# Mutating an antibody Fv against a PUB domain-containing protein

The antibody Fv covered a mixed surface of helices, short strands and loops on a PUB domain-containing protein from *Emiliania huxleyi*. Basic side chains lay there beside hydrophobic patches and exposed backbone. All structures and binding outcomes described here were computed, not measured.

Target sequence: MTEALRSHVRALRAESGEKFDAALDTCKTLLQNVLEQPDEAKFRTIRLGNAAFHQRLGQFPSGIALLRSLGFEDANAADGSPGGDGLPAYLALPASS

Starting Fv: VH: QVQLVQSGAEVKKPGSSVKVSCKASGGTFSDLSISWVRQAPGQGLEWMGWIFPYYGSTNYAQKFQGRVIITADESSNTAYMELNSLKSEDTAVYYCAKEAPGLKDRNILGDGAIFDIWGQGTMVTVSS VL: DIVLTQTPLSLPVSLGDQASISCRSSQSLLDSDGNTYLHWYLQKPGQSPKLLIYKVSNRYSGVPDRFSGSGSGTDFTLKISRVEAEDLGVYFCSQSDDFGYVTFGAGTKLELK

Co-folded model of the target and the binder:
């Protein structure tokens, strides 16, 4: 585990408090889905406004930073999706990751 | 419990614009995913788009792309839907609704986009 | 776009009847995660829609057990075992996708004979 990953995990624990286990489990499940089905686009795209995701992990800045450190990148409606004004709507894991 | 209260009825001329407000209370506004849904008289429901106020990000149904602008103001806990270039076909009740935060806490994908709390609706009439 | 076709569009009933409402999707709603994101709403006269059933068969909080949902793939059914006056209104099926996009069926009006 890199020092950056350890730093994000420590910050996530501080931010999430009693929600830390659920937040970490969410991150683990997101990664497991990609590893088990690497060609499935659904598992490489996270809607930031998904209420369950936001409640479990996305509300915590270090949770987002952790996903970014694992290769997830901001994406928005301007990337070929309808709507949006260029603000981040999704996190996306590029297929080369 | 979150409540959504919308602005009052409006009468508009073709070619003009309307901006409907949706004020949230009883929760953390930035954490809500808010959608706009309309219903023409005697007809069904039509989803228009969502906003996630935490980032201000939006997506719109293809039918409304280029005519609808959904915004949020965190200082007033209010979401807005602006519909431009109005036609008589845009006469409808416009609802705001919030996405439920996952009814089974252990499901990381949630229950999909389901709307558990709705505003009271805003009638917009477009007539010459 | 996914099209949801509801039948019948109007369902006249007497109080106490069983009622059955169909929703058919233009393509399978079975998601790759094993879930089916098909939902049901009731809109009573003069009111906003209210959530009844989510993910095919799960009753939302406060929904009486006389409401049940079933189905898979492209074919879904909402059943009311014993219609009460408070059940009258328009029923909509709805689907949602991974990008937060939503579509609705045209509605089924449950009304007295």
């Amino acid at each position: 585990m890199t020092e950056a990953l350890r730093s994000h995990v420590r910050a996530l624990r501080a931010e999430s408090g009693e929600k830390f286990d659920a937040a970490l489990d969410t991150c683990k499940t997101l990664l497991q889905n990609v590893l088990e089905q690497p060609d499935e686009a659904k598992f490489r795209t996270i809607r930031l406004g998904n209420a369950a995701f936001h409640q479990r992990l996305g509300q915590f800045p270090s949770g987002i930073a952790l996903l970014r450190s694992l290769g997830f990148e901001d994406a928005n409606a301007a990337d070929g999706s309808p709507g949006g004004d260029g603000l981040p709507a999704y996190l996306a894991l590029p297929a080369s990751s | 419990q979150v409540q959504l209260v919308q602005s009052g009825a409006e009468v508009k001329k073709p070619g003009s614009s309307v901006k409907v407000s949706c004020k949230a209370s009883g929760g953390t506004f930035s954490d809500l995913s808010i959608s706009w849904v309309r219903q023409a008289p005697g007809q069904g429901l039509e989803w228009m788009g969502w906003i996630f106020p935490y980032y201000g990000s939006t997506n719109y149904a293809q039918k409304f792309q280029g005519r609808v602008i959904i915004t949020a103001d965190e200082s007033s806990n209010t979401a807005y839907m602006e519909l431009n270039s109005l036609k008589s076909e845009d006469t409808a009740v416009y609802y705001c609704a919030k996405e439920a935060p996952g009814l089974k806490d252990r499901n990381i994908l949630g229950d999909g986009a389901i709307f558990d709390i709705w505003g009271q609706g805003t009638m917009v009439t477009v007539s010459s | 776009d996914i099209v949801l076709t509801q039948t019948p569009l109007s369902l006249p009933v007497s109080l106490g009847d069983q009622a059955s409402i169909s929703c058919r999707s233009s393509q399978s709603l079975l998601d790759s995660d094993g879930n089916t994101y098909l939902h049901w709403y009731l809109q009573k006269p003069g009111q906003s829609p209210k959530l009844l059933i989510y993910k095919v068969s799960n009753r939302y909080s406060g929904v009486p057990d006389r409401f049940s949902g079933s189905g898979s793939g492209t074919d879904f059914t909402l059943k009311i075992s014993r219609v009460e006056a408070e059940d009258l209104g328009v029923y909509f099926c709805s689907q949602s996708d991974d990008f937060g996009y939503v579509t609705f069926g045209a509605g089924t009006k449950l009304e007295l004979k």

Residues were numbered sequentially along each chain, not by an antibody convention. Each round mutated the best design so far, the current lead, and was compared with it.

## Round 1: heavy-chain F52→L + Y54→N

In CDR-H2, F52 lay against target L48, G49 and H54, while Y54 touched target H54 and hydrogen-bonded to the Q59 backbone. Replacing both was predicted to weaken binding greatly. No reliable pose emerged, and the effects of the two mutations could not be separated.

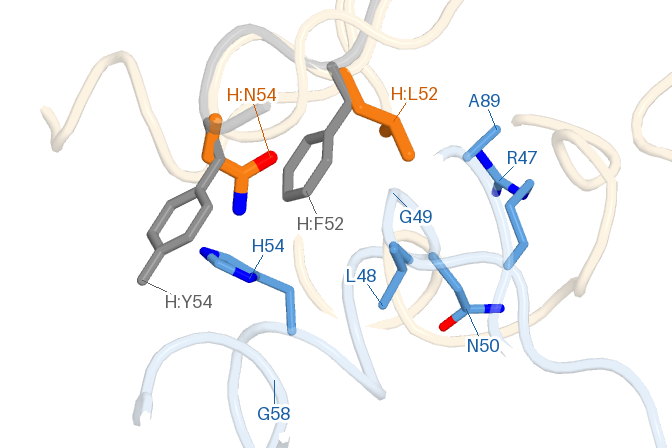
Heavy-chain F52→L + Y54→N overlaid on the lead's pose near target L48, G49 and H54, with old side chains gray, new ones orange and target residues blue. Dashes in these pictures mark polar contacts in a single prediction; the text goes by what most predictions agree on, which may be fewer bonds.

## Round 2: heavy-chain Y54→Q

Here the tyrosine contacting target H54 and Q59 was changed alone. Predicted affinity decreased sharply. The Fv could not be placed with confidence, suggesting that this lead relied on tyrosine contacts that glutamine did not reproduce.

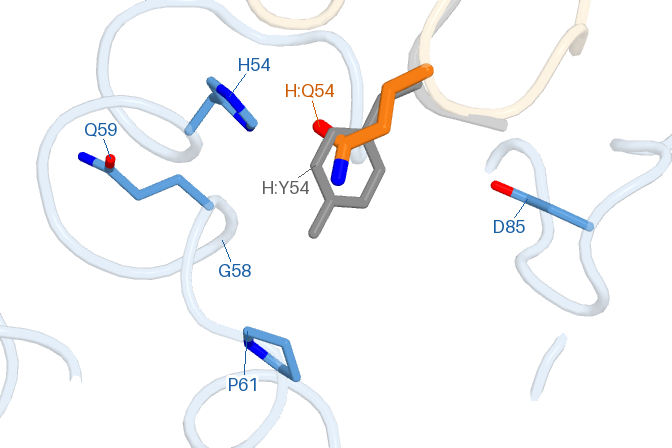
Heavy-chain Y54→Q beside target H54, G58 and Q59.

## Round 3: heavy-chain S57→I + N59→L + E99→S + light-chain Y101→T

Heavy-chain S57 hydrogen-bonded to the target's P88 backbone and N59 to its Y90, while E99 formed a salt bridge with its R47. Light-chain Y101 only grazed target S81 and Y90. The calculation strongly disfavored the combination and gave no dependable pose. Losing several polar partners together was a plausible cause.

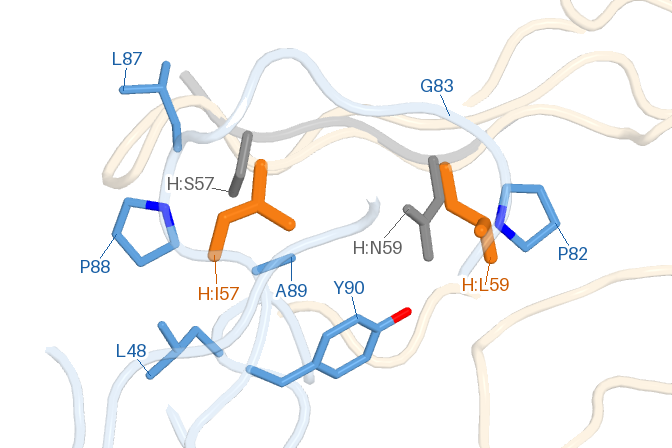
Heavy-chain S57→I + N59→L overlaid on the lead's pose near target P88 and Y90.

## Round 4: heavy-chain W50→D + N59→G

W50 rested against target R47, and N59 hydrogen-bonded to target Y90. The double mutation was predicted to be highly damaging. No clear binding mode remained, and any attraction between aspartate and arginine apparently failed to replace the lost side chains.

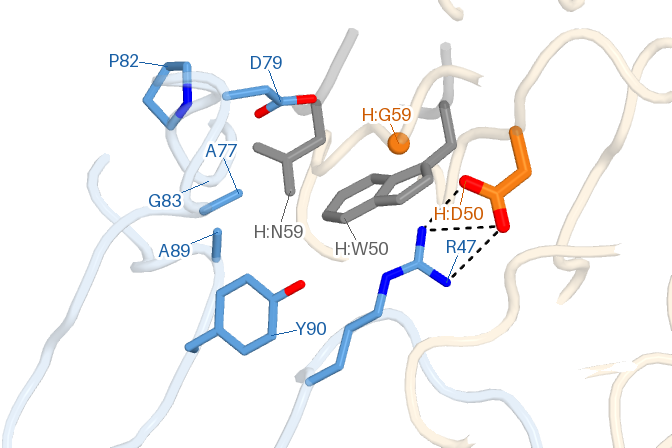
Heavy-chain W50→D + N59→G near target R47 and Y90.

## Round 5: heavy-chain Y55→F + D105→I + light-chain D33→W + G100→L

Heavy-chain Y55 contacted target L48 and P88, whereas D105 had no steady partner. Light-chain D33 formed a salt bridge with target K42, and G100 brushed target R47. Predicted affinity decreased steeply. With no trustworthy pose, lost polarity and added bulk both remained possible explanations.

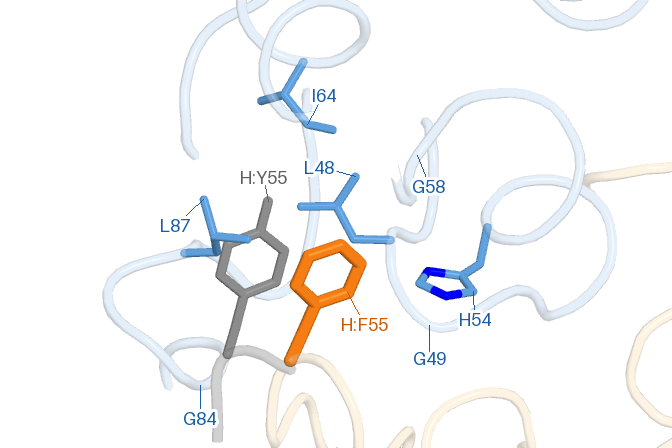
Heavy-chain Y55→F near target L48, G58 and L87.

## Round 6: heavy-chain P101→I + light-chain D31→Y

Heavy-chain P101 skimmed target A51, A52 and Q55, and light-chain D31 paired with the charge of target K42. These mutations were predicted to weaken binding severely. The pose became uncertain, possibly because the salt bridge was removed or the proline no longer constrained CDR-H3.

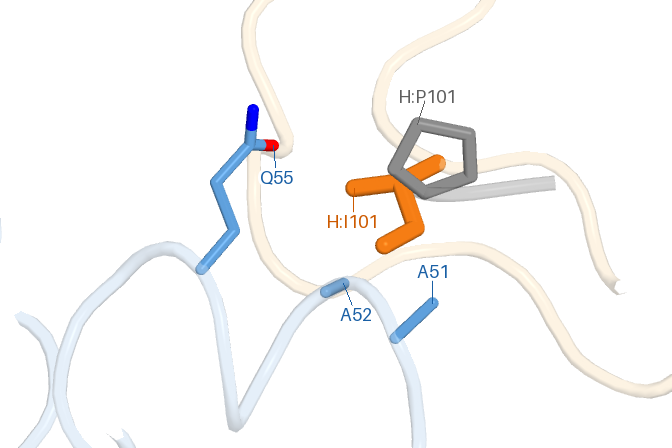
Heavy-chain P101→I overlaid on the lead's pose beside target A51, A52 and Q55.

## Round 7: heavy-chain N59→L + E99→I

Aliphatic side chains replaced the hydrogen-bond partner of target Y90 and the salt-bridge partner of target R47. The pair was strongly disfavored by the calculation. No convincing complex formed, perhaps because neither new side chain could satisfy those polar groups.

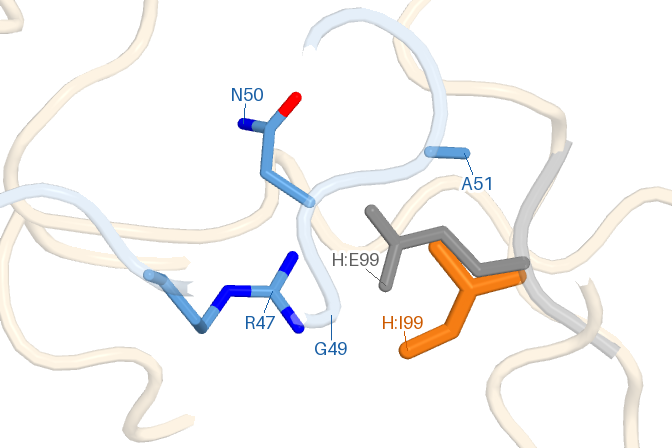
Heavy-chain E99→I overlaid on the lead's pose near target R47 and A51.

## Round 8: heavy-chain Y54→L + I108→L + L109→K + light-chain G100→F

Heavy-chain Y54 engaged target H54 and Q59, and I108 sat against target T26, L30 and R56. Heavy-chain L109 made glancing contact with target K42 and N50, as did light-chain G100 with target R47. The set was predicted to be very damaging and left the pose unresolved. Loss of the tyrosine may have contributed, as may placing a lysine near target K42.

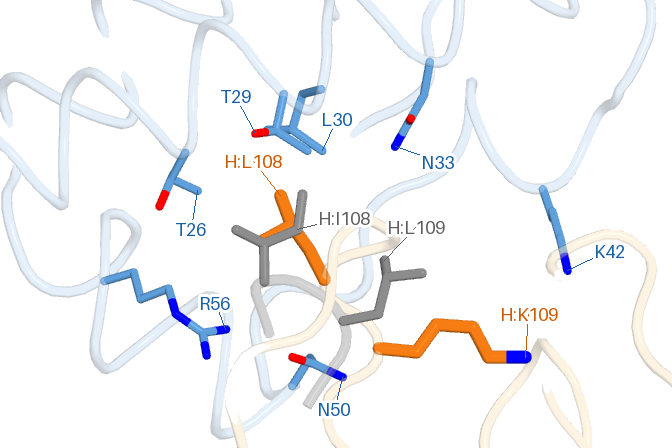
Heavy-chain I108→L + L109→K near target T26, L30, K42 and R56.

## Round 9: heavy-chain F52→D

Aspartate replaced the ring lying against target L48, G49 and H54. A large decrease in predicted affinity followed, with no reliable placement of the Fv. The likely cost was exchanging nonpolar packing for a charge that would have to shed water.

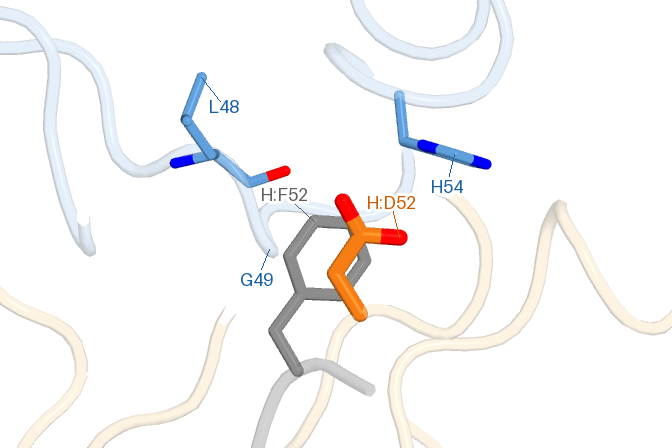
Heavy-chain F52→D beside target L48, G49 and H54.

## Round 10: light-chain D31→G + Y101→S

D31 formed a salt bridge with target K42, while Y101 scarcely reached target S81 and Y90. Shortening both was predicted to weaken binding greatly, and no pose was dependable. As in round 6, the lost charge pair was a suspect, although it was not tested alone.

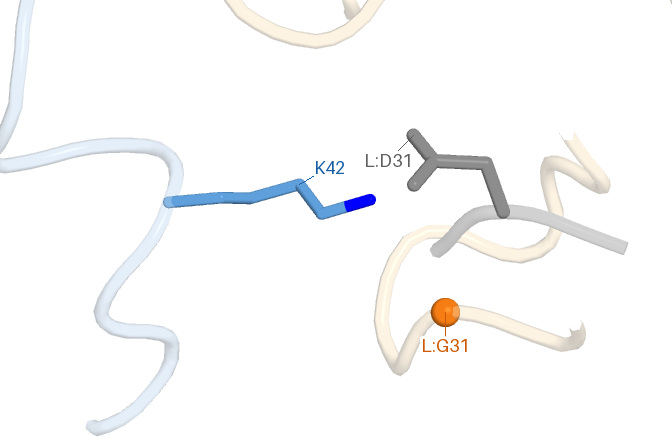
Light-chain D31→G beside target K42.

## Round 11: heavy-chain I108→V

This CDR-H3 isoleucine contacted the target's helical residues T26, L30 and R56. With valine, predicted affinity increased, and the variant became the current lead. V108 touched target T26, T29 and R56. Elsewhere, heavy-chain W50 gained contact with target L48 and G49, and heavy-chain F52 with target A51, although some other packing was lost. The smaller branched side chain may have let the Fv settle more favorably.

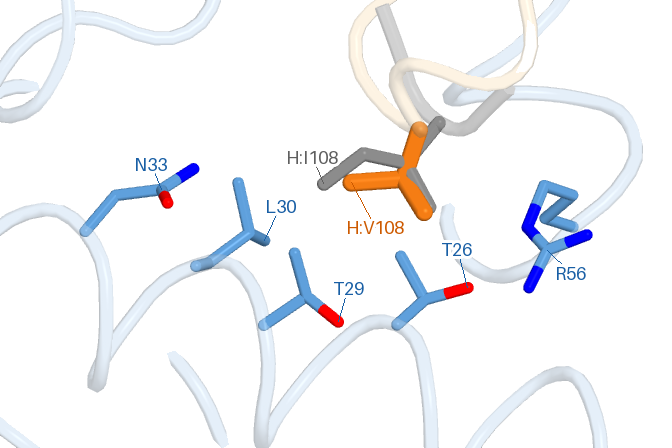
Heavy-chain I108→V among target T26, T29, L30 and R56.

## Round 12: heavy-chain A113→P + light-chain F99→Q

Heavy-chain A113 had no stable contact. Light-chain F99 lay against target T45, A78 and Y90, and its backbone hydrogen-bonded to that tyrosine. The pair was predicted to be advantageous and was carried forward.

The pose shifted. P113 met target R47, while Q99 lost target T45 but kept the other contacts. Heavy-chain Y55 and S57 gained contacts with target P88, and heavy-chain W50 lost some packing. The proline's new contact or the altered seating could have explained the gain, but neither mutation was isolated.

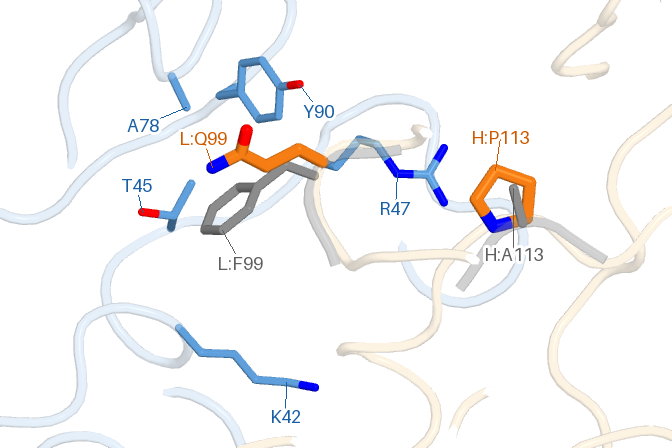
Light-chain F99→Q + heavy-chain A113→P near target T45, R47, A78 and Y90.

## Round 13: heavy-chain F52→L + T58→Y + P101→V + light-chain D33→L

Heavy-chain F52 contacted target L48, G49 and H54, while T58 only brushed the target's P82–G84 loop and P101 its A51, A52 and Q55. Light-chain D33 touched target F43 and formed a salt bridge with target K42. Together the mutations were predicted to strengthen binding, and all four entered the current lead.

Y58 lay against target A78 and D79, hydrogen-bonding to the latter's backbone, and V101 packed against target A51 and Q55. L52 retained target G49 and H54, and light-chain L33 retained target F43. The added contacts probably outweighed the lost salt bridge, though no single mutation could be credited. The acceptance of leucine also pointed to Y54→N as the likelier problem in round 1, albeit in a different background.

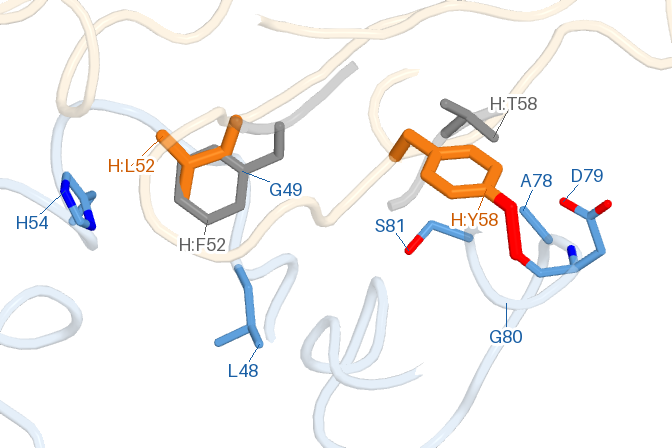
Heavy-chain T58→Y + F52→L near target G49, H54, A78 and D79.

## Round 14: heavy-chain Y54→E + G102→N

Y54 rested on target H54 and Q59 and bonded to the Q59 backbone, whereas G102 had no steady partner. The pair was predicted to be tolerated, with essentially no change, so the current lead was kept.

E54 hydrogen-bonded to target H54, which heavy-chain D31 no longer contacted, and N102 grazed target Q55. Heavy-chain Y55 took over the bond to the target's Q59 backbone. Such compensation may explain why this lead could spare a tyrosine that the starting design appeared to need.

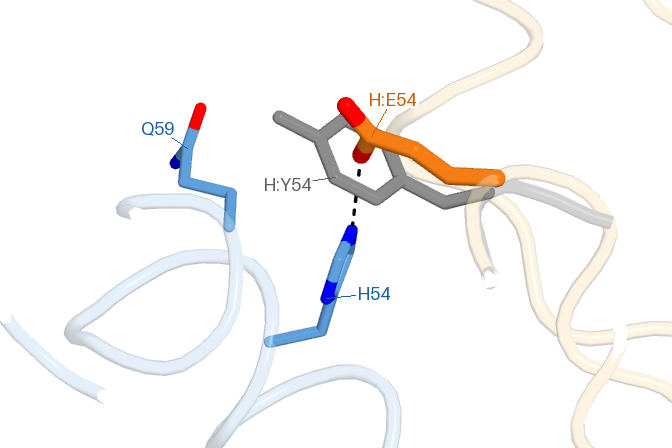
Heavy-chain Y54→E beside target H54 and Q59.

## Round 15: heavy-chain W50→E + Y55→F + S57→L + L109→Y

W50 covered target R47, G49 and A89, and L109 touched target L30 and N33. Between them, Y55 and S57 hydrogen-bonded to the target backbone at G58, L87 and P88. The calculation heavily disfavored this variant and found no credible pose. Removing the indole and both hydroxyl groups probably cost packing and hydrogen bonds together.

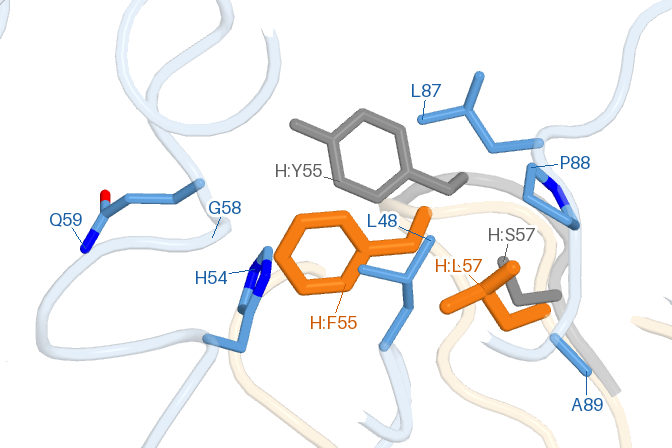
Heavy-chain Y55→F + S57→L overlaid on the lead's pose near target G58, L87 and P88.

## Round 16: heavy-chain W50→I

The tryptophan spanning target R47, G49 and A89 was replaced alone. Predicted affinity decreased sharply, and the mutation was discarded. I50 hardly reached target R47. Although heavy-chain Y55 gained contacts with target L48 and H54, hydrogen bonds to the target's G49 and L87 backbones disappeared. The broad indole therefore seemed both to fill space and to position its neighbors.

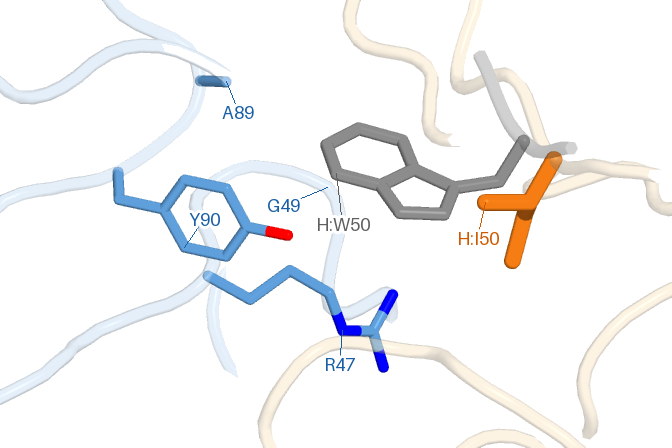
Heavy-chain W50→I near target R47, G49 and A89.

## The resulting design

The best design came from round 13 and carried heavy-chain F52→L + T58→Y + P101→V + I108→V + A113→P and light-chain D33→L + F99→Q. It was predicted to bind far better than the starting Fv, with a confidently modelled interface.

Final Fv: VH: QVQLVQSGAEVKKPGSSVKVSCKASGGTFSDLSISWVRQAPGQGLEWMGWILPYYGSYNYAQKFQGRVIITADESSNTAYMELNSLKSEDTAVYYCAKEAVGLKDRNVLGDGPIFDIWGQGTMVTVSS VL: DIVLTQTPLSLPVSLGDQASISCRSSQSLLDSLGNTYLHWYLQKPGQSPKLLIYKVSNRYSGVPDRFSGSGSGTDFTLKISRVEAEDLGVYFCSQSDDQGYVTFGAGTKLELK

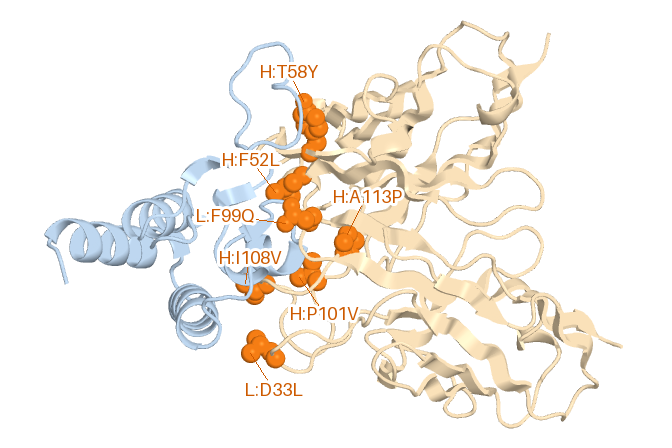
The final complex, with the target pale blue, the Fv pale orange and mutated side chains as orange spheres.

## What the predictions favored

The predictions favored a binder that met target R47 with a broad aromatic ring at heavy-chain 50 and probably an acid at heavy-chain 99. Heavy-chain 52 suited a hydrophobic residue against target G49 and H54, and heavy-chain 108 suited valine over isoleucine near target R56. Tyrosine was the dependable choice at heavy-chain 54, with glutamate tolerated in a later background.

Evidence from combined mutations was less direct. It supported an acid at light-chain 31 for target K42, and hydrogen-bonding side chains at heavy-chain 55, 57 and 59 for the target's loop backbone and Y90. Added packing from heavy-chain Y58, V101 and P113 accompanied predicted gains, while the acid at light-chain 33 and the ring at light-chain 99 were replaceable.

The calculations argued against shrinking heavy-chain W50, placing an acid at heavy-chain 52, and stripping polar groups from the side chains that served target R47, Y90 and the exposed backbone.